An exposed phenylalanine lay amid the strands that formed the binding site on rat apical endosomal glycoprotein (Mamdc4), in a surface that also offered aliphatic side chains, charged residues and a loop with two consecutive prolines. Variants of a nanobody (VHH) against this site were each compared with the incumbent, the best design at that point. Every structure and every effect on binding described here was computed, and none was measured.

Target sequence: SHHMATDFETGLGPWTQLEGWTRNFSAGSMVSPAWPHRDHSRNSAYGFFLVSVAKPGTTAVLYSPEFQGSVSYNCSFTFYYYLHGSEANQFQLFVQAQGLNTTQPPVLLRSRHGELGTAWVRDRVNIQSAHPFRILLAGETGPGGFVGLDDLIMSNHCIL

Starting nanobody: DVQLVESGGGLVQAGGSLRLSCAASGFTFSEYWMFWGRQAPGKGREWVSDISNYGTHTAYASSVKGRFTISRDNAKNTLYLQMNNLKPEDTALYYCAKYTQGSWTHEFDSWGQGTQVTVSS

The predicted pose of the binder on its target:
């Protein structure tokens, strides 16, 4: 197994966007005041992050690759997020079982909303699944707001 | 108090259509992803479809894809399921639910009375 980390500096890495997340950097776009002045991975106005597209009512969705299940070890997922500039910002982290007749709903492990200040926030979830699974990251930007992701890190117990 | 009230079920011949509704109250509807589940006689509950806060992302179980359409109206706090080309295997008690942050379990978050759909052959 190997540690998987995605800092978005050269692309999405192993993550697959379905809709709505865009790589960007602070100095390169016409931005609202809500955008971070610096990314997390490089602490730079020119370092890249993912941002939810600012279209009203659009859900940005990003999927991990499929990870193997394990009854013995937790897959630890660490991530950094940024919610600023609107009380209507939304962020959700789901885990979805794979490889079966999928009659089970995704499990919502994290839900954050609104205004969380001007610093990147670190969080971690531990995923216990006997079945193969994917992580789904969803973001919705409120009016004048910003929802961002950087530094998505899967532990060495997260087996592809 | 979260309340979800399903309606629109009934008896229908195979190949027919029904539209289910789910009236929501007790929470800010537009802040939550919503889903439909169903439970056939003698079977466990199964997920059918879900929809994001504003309806731009939807997903369906393979058994219903192409036949069922989930939608929502946030101004009316209502979730819908349009079911077309119904088959006898779609016979079940149908429930709506909202996603809440919780444990790793795969159980539905809450149960209501549901609305019965019966498809005759």
């Amino acid at each position: 197994s190997h540690h998987m980390a995605t800092d978005f500096e050269t692309g999405l890495g192993p993550w697959t966007q379905l809709e709505g997340w865009t790589r960007n950097f602070s100095a390169g776009s016409m931005v609202s005041p809500a955008w971070p002045h610096r990314d997390h991975s490089r602490n730079s106005a020119y370092g890249f992050f993912l941002v939810s597209v600012a279209k009203p009512g659009t859900t940005a969705v990003l999927y991990s690759p499929e990870f193997q299940g394990s009854v013995s070890y937790n897959c630890s997922f660490t991530f950094y997020y940024y919610l600023h500039g609107s009380e209507a910002n939304q962020f959700q982290l789901f885990v979805q079982a794979q490889g079966l007749n999928t009659t089970q709903p995704p499990v919502l492990l994290r839900s954050r909303h609104g205004e969380l200040g001007t610093a990147w926030v670190r969080d971690r979830v531990n995923i216990q699944s006997a079945h193969p699974f994917r992580i789904l990251l969803a973001g919705e930007t409120g009016p004048g707001g910003f929802v961002g992701l950087d530094d998505l890190i899967m532990s060495n117990h997260c087996i592809l | 108090d979260v309340q979800l009230v399903e309606s629109g079920g009934g008896l229908v011949q195979a190949g027919g259509s029904l539209r289910l509704s789910c009236a929501a109250s007790g929470f800010t509807f537009s802040e939550y992803w919503m889903f439909w589940g169903r439970q056939a006689p003698g079977k466990g509950r199964e997920w059918v479809s879900d929809i994001s806060n504003y309806g731009t992302h939807t997903a369906y179980a393979s058994s219903v894809k192409g036949r069922f359409t989930i939608s929502r109206d946030n101004a009316k706090n209502t979730l819908y399921l349009q079911m077309n080309n119904l088959k006898p295997e779609d016979t079940a008690l149908y429930y709506c639910a909202k996603y809440t942050q919780g444990s790793w379990t795969h159980e539905f978050d809450s149960w209501g009375q549901g609305t019965q759909v019966t498809v005759s052959s």

Residues were numbered sequentially along each chain, without an antibody numbering scheme. In the starting model, the nanobody's Trp33 and Tyr99 both rested against that phenylalanine, Phe94. CDR2 lay along target residues Gly57 to Val61, CDR3 followed the strand from Val107 to Arg112, and framework residues met the loop around Thr103 and Pro105.

The H57V edit in CDR2 was predicted to impair binding severely. The binder's His57 had rested on target Val61, and with valine in its place the nanobody could not be positioned reliably. A short, branched side chain probably could not cover the surface reached by the ring.

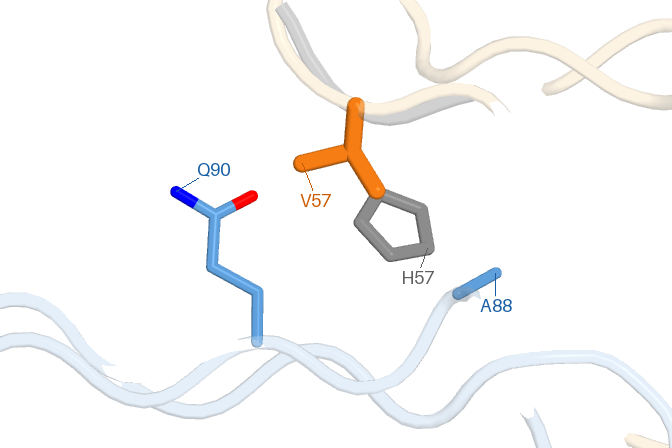
H57V with target Ala88 and Gln90, the earlier binder superposed on the new pose; in the close-ups the old side chain is gray, the new one orange and target residues blue. Each close-up shows one of several predicted models, with close polar atoms joined by dashes; the text follows the consensus of the predictions, so the two can differ.

For H106T in CDR3, the predicted effect was neutral, and the incumbent stayed. His106 had leaned on target Val107, whereas threonine found no consistent partner. Elsewhere, the binder's Trp47 lost its backbone hydrogen bond to target Thr103, Tyr99 left target Pro106, and Asn53 shifted from target Glu140 to Gln90. The histidine seemed to contribute little in this background.

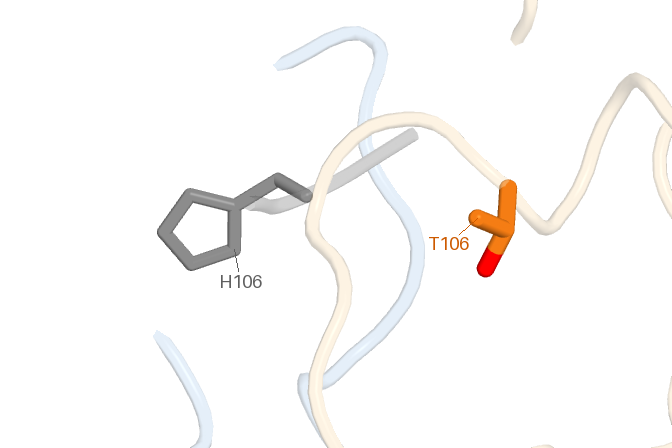
H106T, with the earlier binder superposed on the new pose and no target residue near enough to draw.

H57W gave a large predicted loss. The histidine's contact with target Val61 gave way to a complex too uncertain to interpret. Since the smaller valine had also fared badly, extra hydrophobicity alone did not appear to suit this position, and the fused rings of tryptophan may have been too bulky.

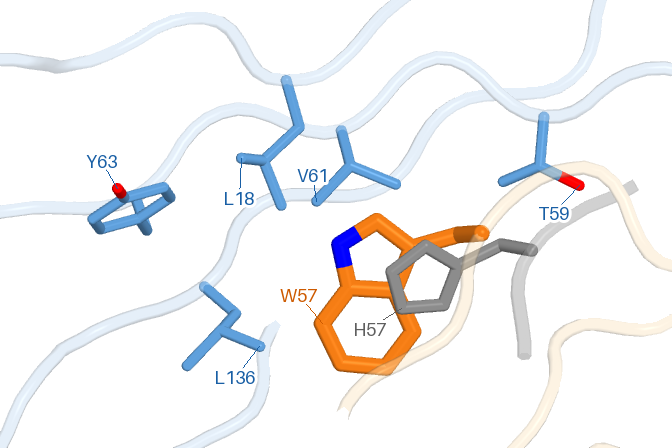
H57W with target Leu18, Thr59, Val61, Tyr63 and Leu136.

H57Y was expected to enhance affinity, and this variant became the incumbent. Where histidine had touched only Val61, tyrosine also reached the target's Leu18 and Leu136. These aliphatic side chains formed a hydrophobic patch across the strands. A single six-membered ring plausibly matched it well, offering more reach than valine or histidine without the width of tryptophan.

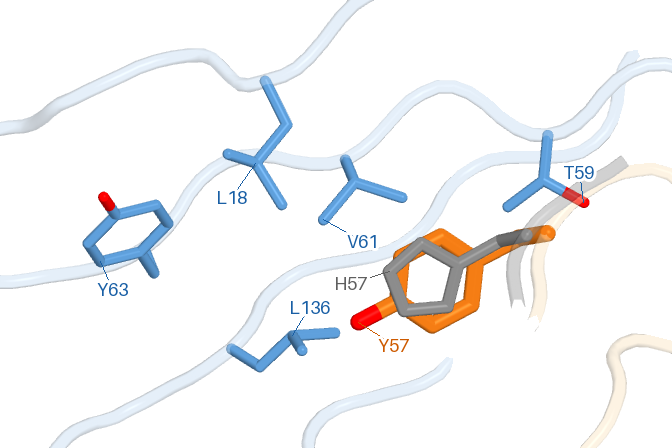
H57Y with target Leu18, Thr59, Val61, Tyr63 and Leu136.

The predicted effect of F35H, in CDR1, was strongly negative. Phe35 had only grazed target Pro105, yet the histidine variant had no dependable binding mode. So slight a contact did not explain the size of the loss. A smaller, more polar ring may have disturbed the nanobody's own packing beneath its loops.

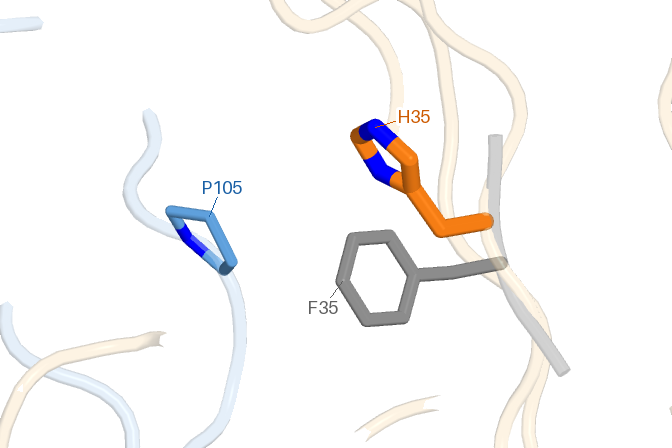
F35H with target Pro105.

Y57A was expected to reduce affinity sharply. Alanine removed the ring that had spanned target Leu18, Val61 and Leu136, and the placement of the nanobody became uncertain. Together with the valine result, this suggested that the patch needed a side chain long enough to cover it.

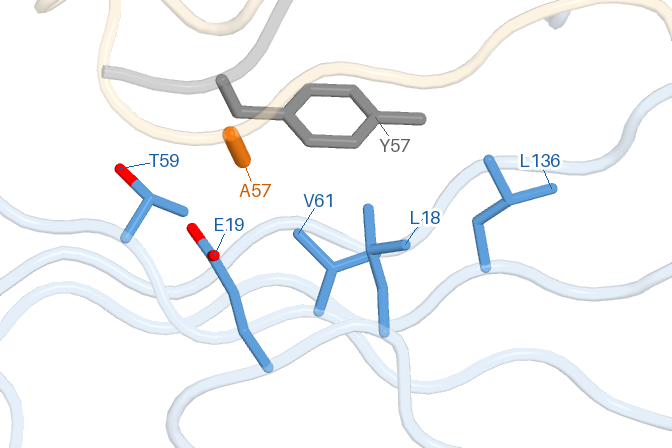
Y57A with target Leu18, Glu19, Thr59, Val61 and Leu136.

F35Y brought a large predicted gain and joined Tyr57 in the incumbent. Tyrosine settled against target Pro105, which phenylalanine had scarcely reached. The binder's His106 also gained hydrogen bonds to the backbone of target Pro105 and Pro106, and the backbone of framework Arg45 bonded to target Gln104. Aromatic rings often stack favorably on proline, and the added hydroxyl may have helped seat this whole face against the loop, although Tyr35 itself showed no hydrogen bond to the target.

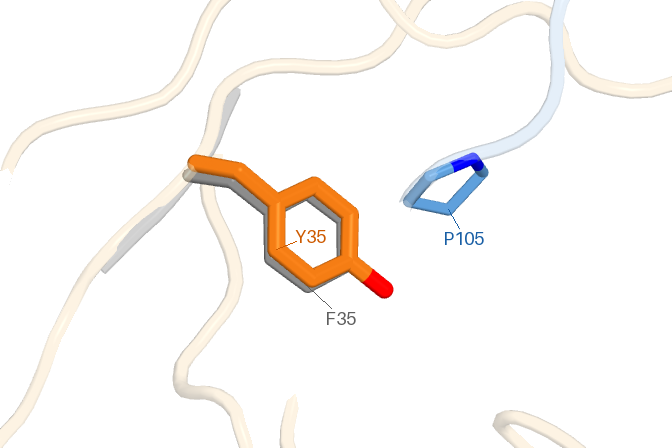
F35Y with target Pro105.

Y35N was predicted to impair binding greatly. The ring that had lain against target Pro105 was gone, and no trustworthy arrangement of the two proteins emerged. Both asparagine and histidine could form hydrogen bonds, so polarity alone was unlikely to explain tyrosine's advantage. The position appeared to need a six-membered ring, preferably with a hydroxyl.

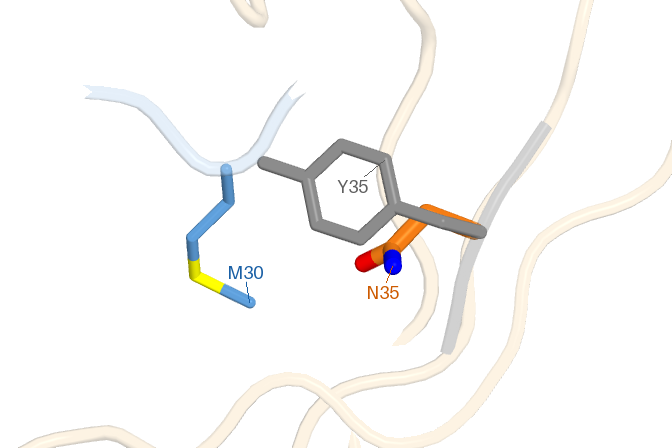
Y35N with target Met30, the earlier binder superposed on the new pose.

T56V in CDR2 led to a large predicted loss. Thr56 had touched target Thr58 and made hydrogen bonds to the backbone of Gly57 and Thr59, as well as to the Thr59 side chain. The valine variant could not be placed with any certainty. Because valine has nearly the shape of threonine, with a methyl replacing the hydroxyl, the missing hydrogen bonds were the likeliest cause.

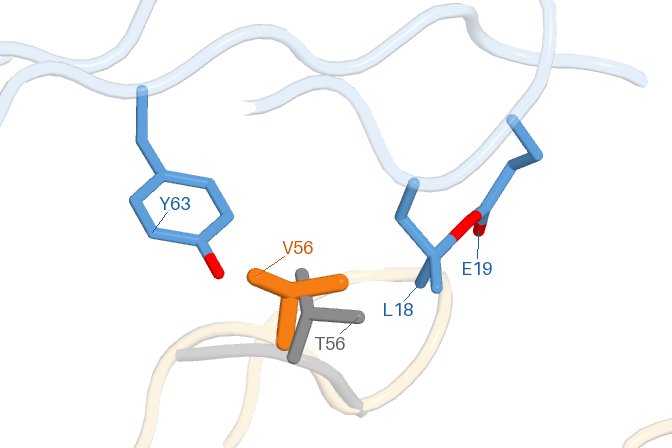
T56V with target Leu18, Glu19 and Tyr63, the earlier binder superposed on the new pose.

W33L and Y57F, made together, were expected to reduce affinity substantially. Trp33 had covered target Thr59, Phe94 and Ala138 while hydrogen bonding to Gln92, and Tyr57 had lain against target Leu18, Thr59 and Val61. The new model was too unreliable to supply contacts. Leucine lacked the broad indole and its hydrogen bond donor, and phenylalanine lacked the tyrosine hydroxyl, so either edit or both could have been responsible.

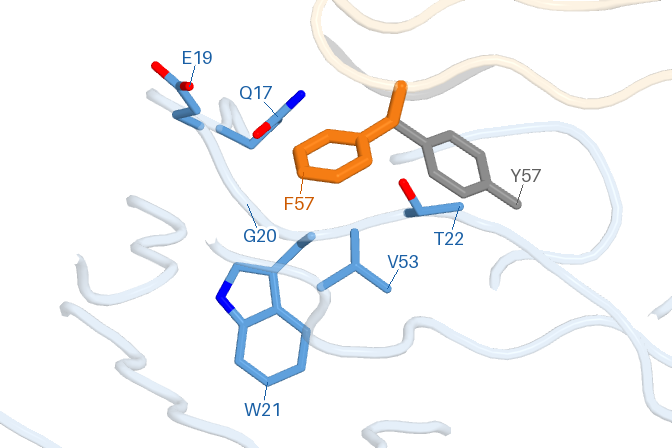
Y57F with target Gln17, Glu19, Trp21, Thr22 and Val53, the earlier binder superposed on the new pose.

With H106F, the predicted effect was strongly negative. Phenylalanine kept the contact with target Val107 but gave up histidine's packing against Pro105 and its hydrogen bonds to the backbone of Pro105 and Pro106. The bond from binder Arg45 to target Gln104 also disappeared, among other shifts. Losing these polar links probably loosened the hold on the loop. Threonine had been tolerated here, but that was before Tyr35 was introduced and the histidine formed those bonds, so the value of His106 seemed to depend on its surroundings.

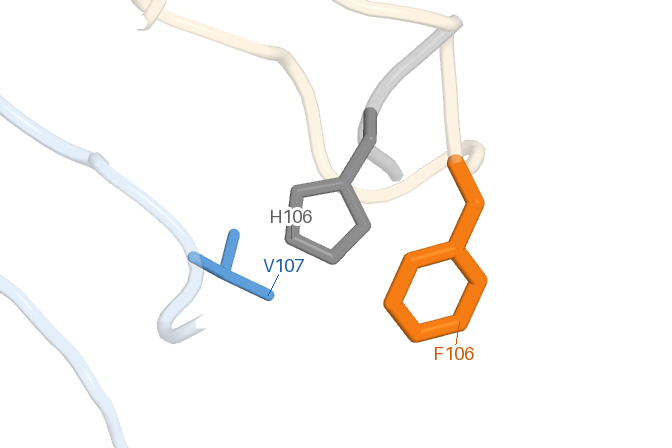
H106F with target Val107, the earlier binder superposed on the new pose.

The variant combining Y54K and Q101M was predicted to impair binding severely. In CDR2, Tyr54 had rested on target Gly57. In CDR3, Gln101 had run along target Leu109 and Arg110, with hydrogen bonds to Arg112 and the Ser111 backbone. No credible pose remained after the edits. Methionine could not have reproduced the amide's bonds, and lysine replaced a ring with a flexible, charged chain, but their effects could not be separated.

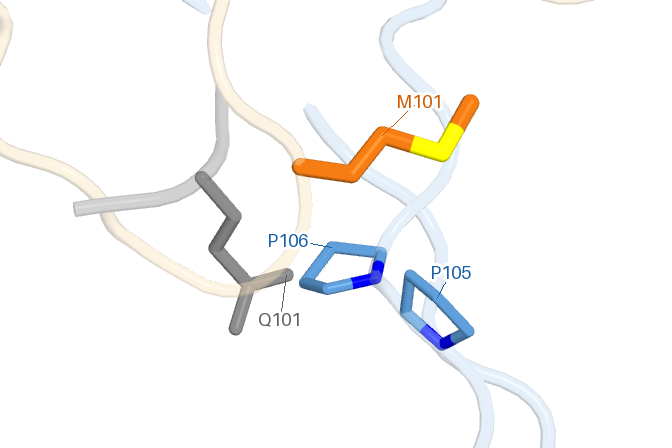
Q101M with target Pro105 and Pro106, the earlier binder superposed on the new pose.

The variant combining Y54S and Q101E was predicted to improve binding, and both edits were carried forward. Ser54 stayed against target Gly57 and added hydrogen bonds to its backbone and to Thr59 and Glu140. Glu101 still lay along target Leu109 and Arg110, and it exchanged glutamine's hydrogen bonds for a salt bridge with Arg112. Meanwhile, the binder's Asn53 lost its contacts with target Gln90 and Glu140, and Thr56 lost its bond to target Gly57. A small hydroxyl in a polar corner and an acid facing arginine were both plausible sources of the gain, though neither was tested alone.

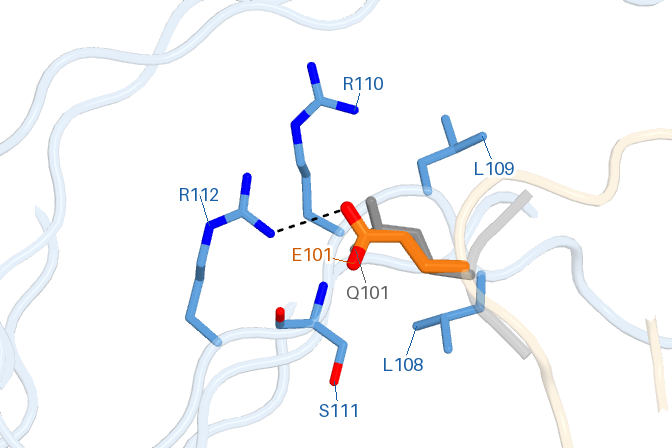
Q101E with target Leu108, Leu109, Arg110, Ser111 and Arg112.

Pairing S52T with E101Q produced a large predicted loss. Ser52 had sat against target Thr59 and hydrogen bonded to it, while Glu101 had paired with target Arg112. The edited nanobody had no well-defined position on the target. Glutamine gave up the charge, but earlier incumbents had bound in the models with Gln101, which cast suspicion on crowding by threonine's extra methyl. That remained an inference, since S52T was never made alone.

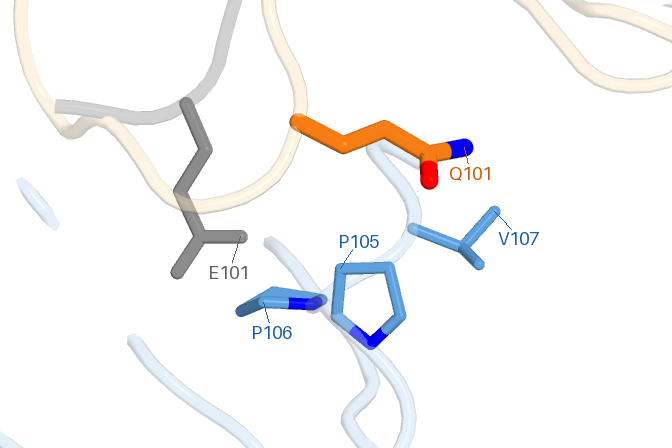
E101Q with target Pro105, Pro106 and Val107, the earlier binder superposed on the new pose.

The best design overall carried F35Y, Y54S, H57Y and Q101E. Its interface was modelled with confidence, and it showed a large predicted gain over the starting nanobody.

Final nanobody: DVQLVESGGGLVQAGGSLRLSCAASGFTFSEYWMYWGRQAPGKGREWVSDISNSGTYTAYASSVKGRFTISRDNAKNTLYLQMNNLKPEDTALYYCAKYTEGSWTHEFDSWGQGTQVTVSS

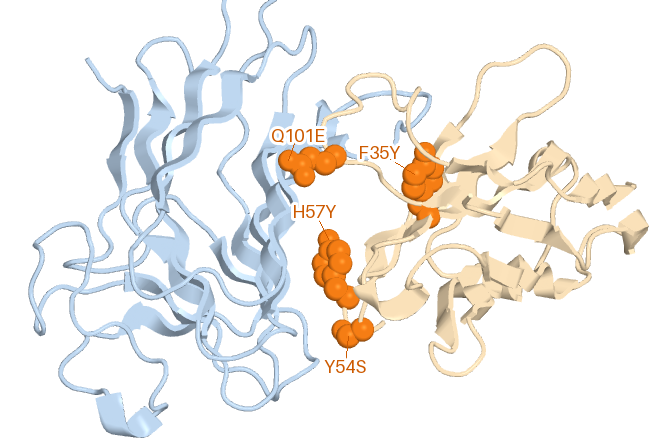
The whole final complex, with the target pale blue, the binder pale orange and the side chains that differ from the start as orange spheres.

Against this target, the predictions favored tyrosine at binder position 57, over the patch of Leu18, Val61 and Leu136, where it also hydrogen bonded to target Tyr63 in the final model. They favored another tyrosine at 35, against target Pro105, accompanied by a histidine at 106 that bonded to the backbone of the same loop. Small hydroxyl side chains at 52, 54 and 56 suited the target loop from Gly57 to Thr59, and glutamate at 101 complemented target Arg112, although Ser54 and Glu101 were supported only as a pair. The binder's Trp33 and Tyr99 covered target Phe94, Trp104 lay on target Val107, Leu109 and Ile127, and Trp47 and Gly102 supplied backbone hydrogen bonds, but none of these was edited on its own.

The predictions disfavored short side chains or tryptophan at 57, smaller polar residues at 35, removal of the hydroxyl at 56, and phenylalanine at 106 alongside Tyr35. They also weighed against the combinations W33L with Y57F, Y54K with Q101M, and S52T with E101Q. Overall, they favored rings sized to the target's hydrophobic patches, with hydrogen bonding side chains kept where its loops exposed their backbone.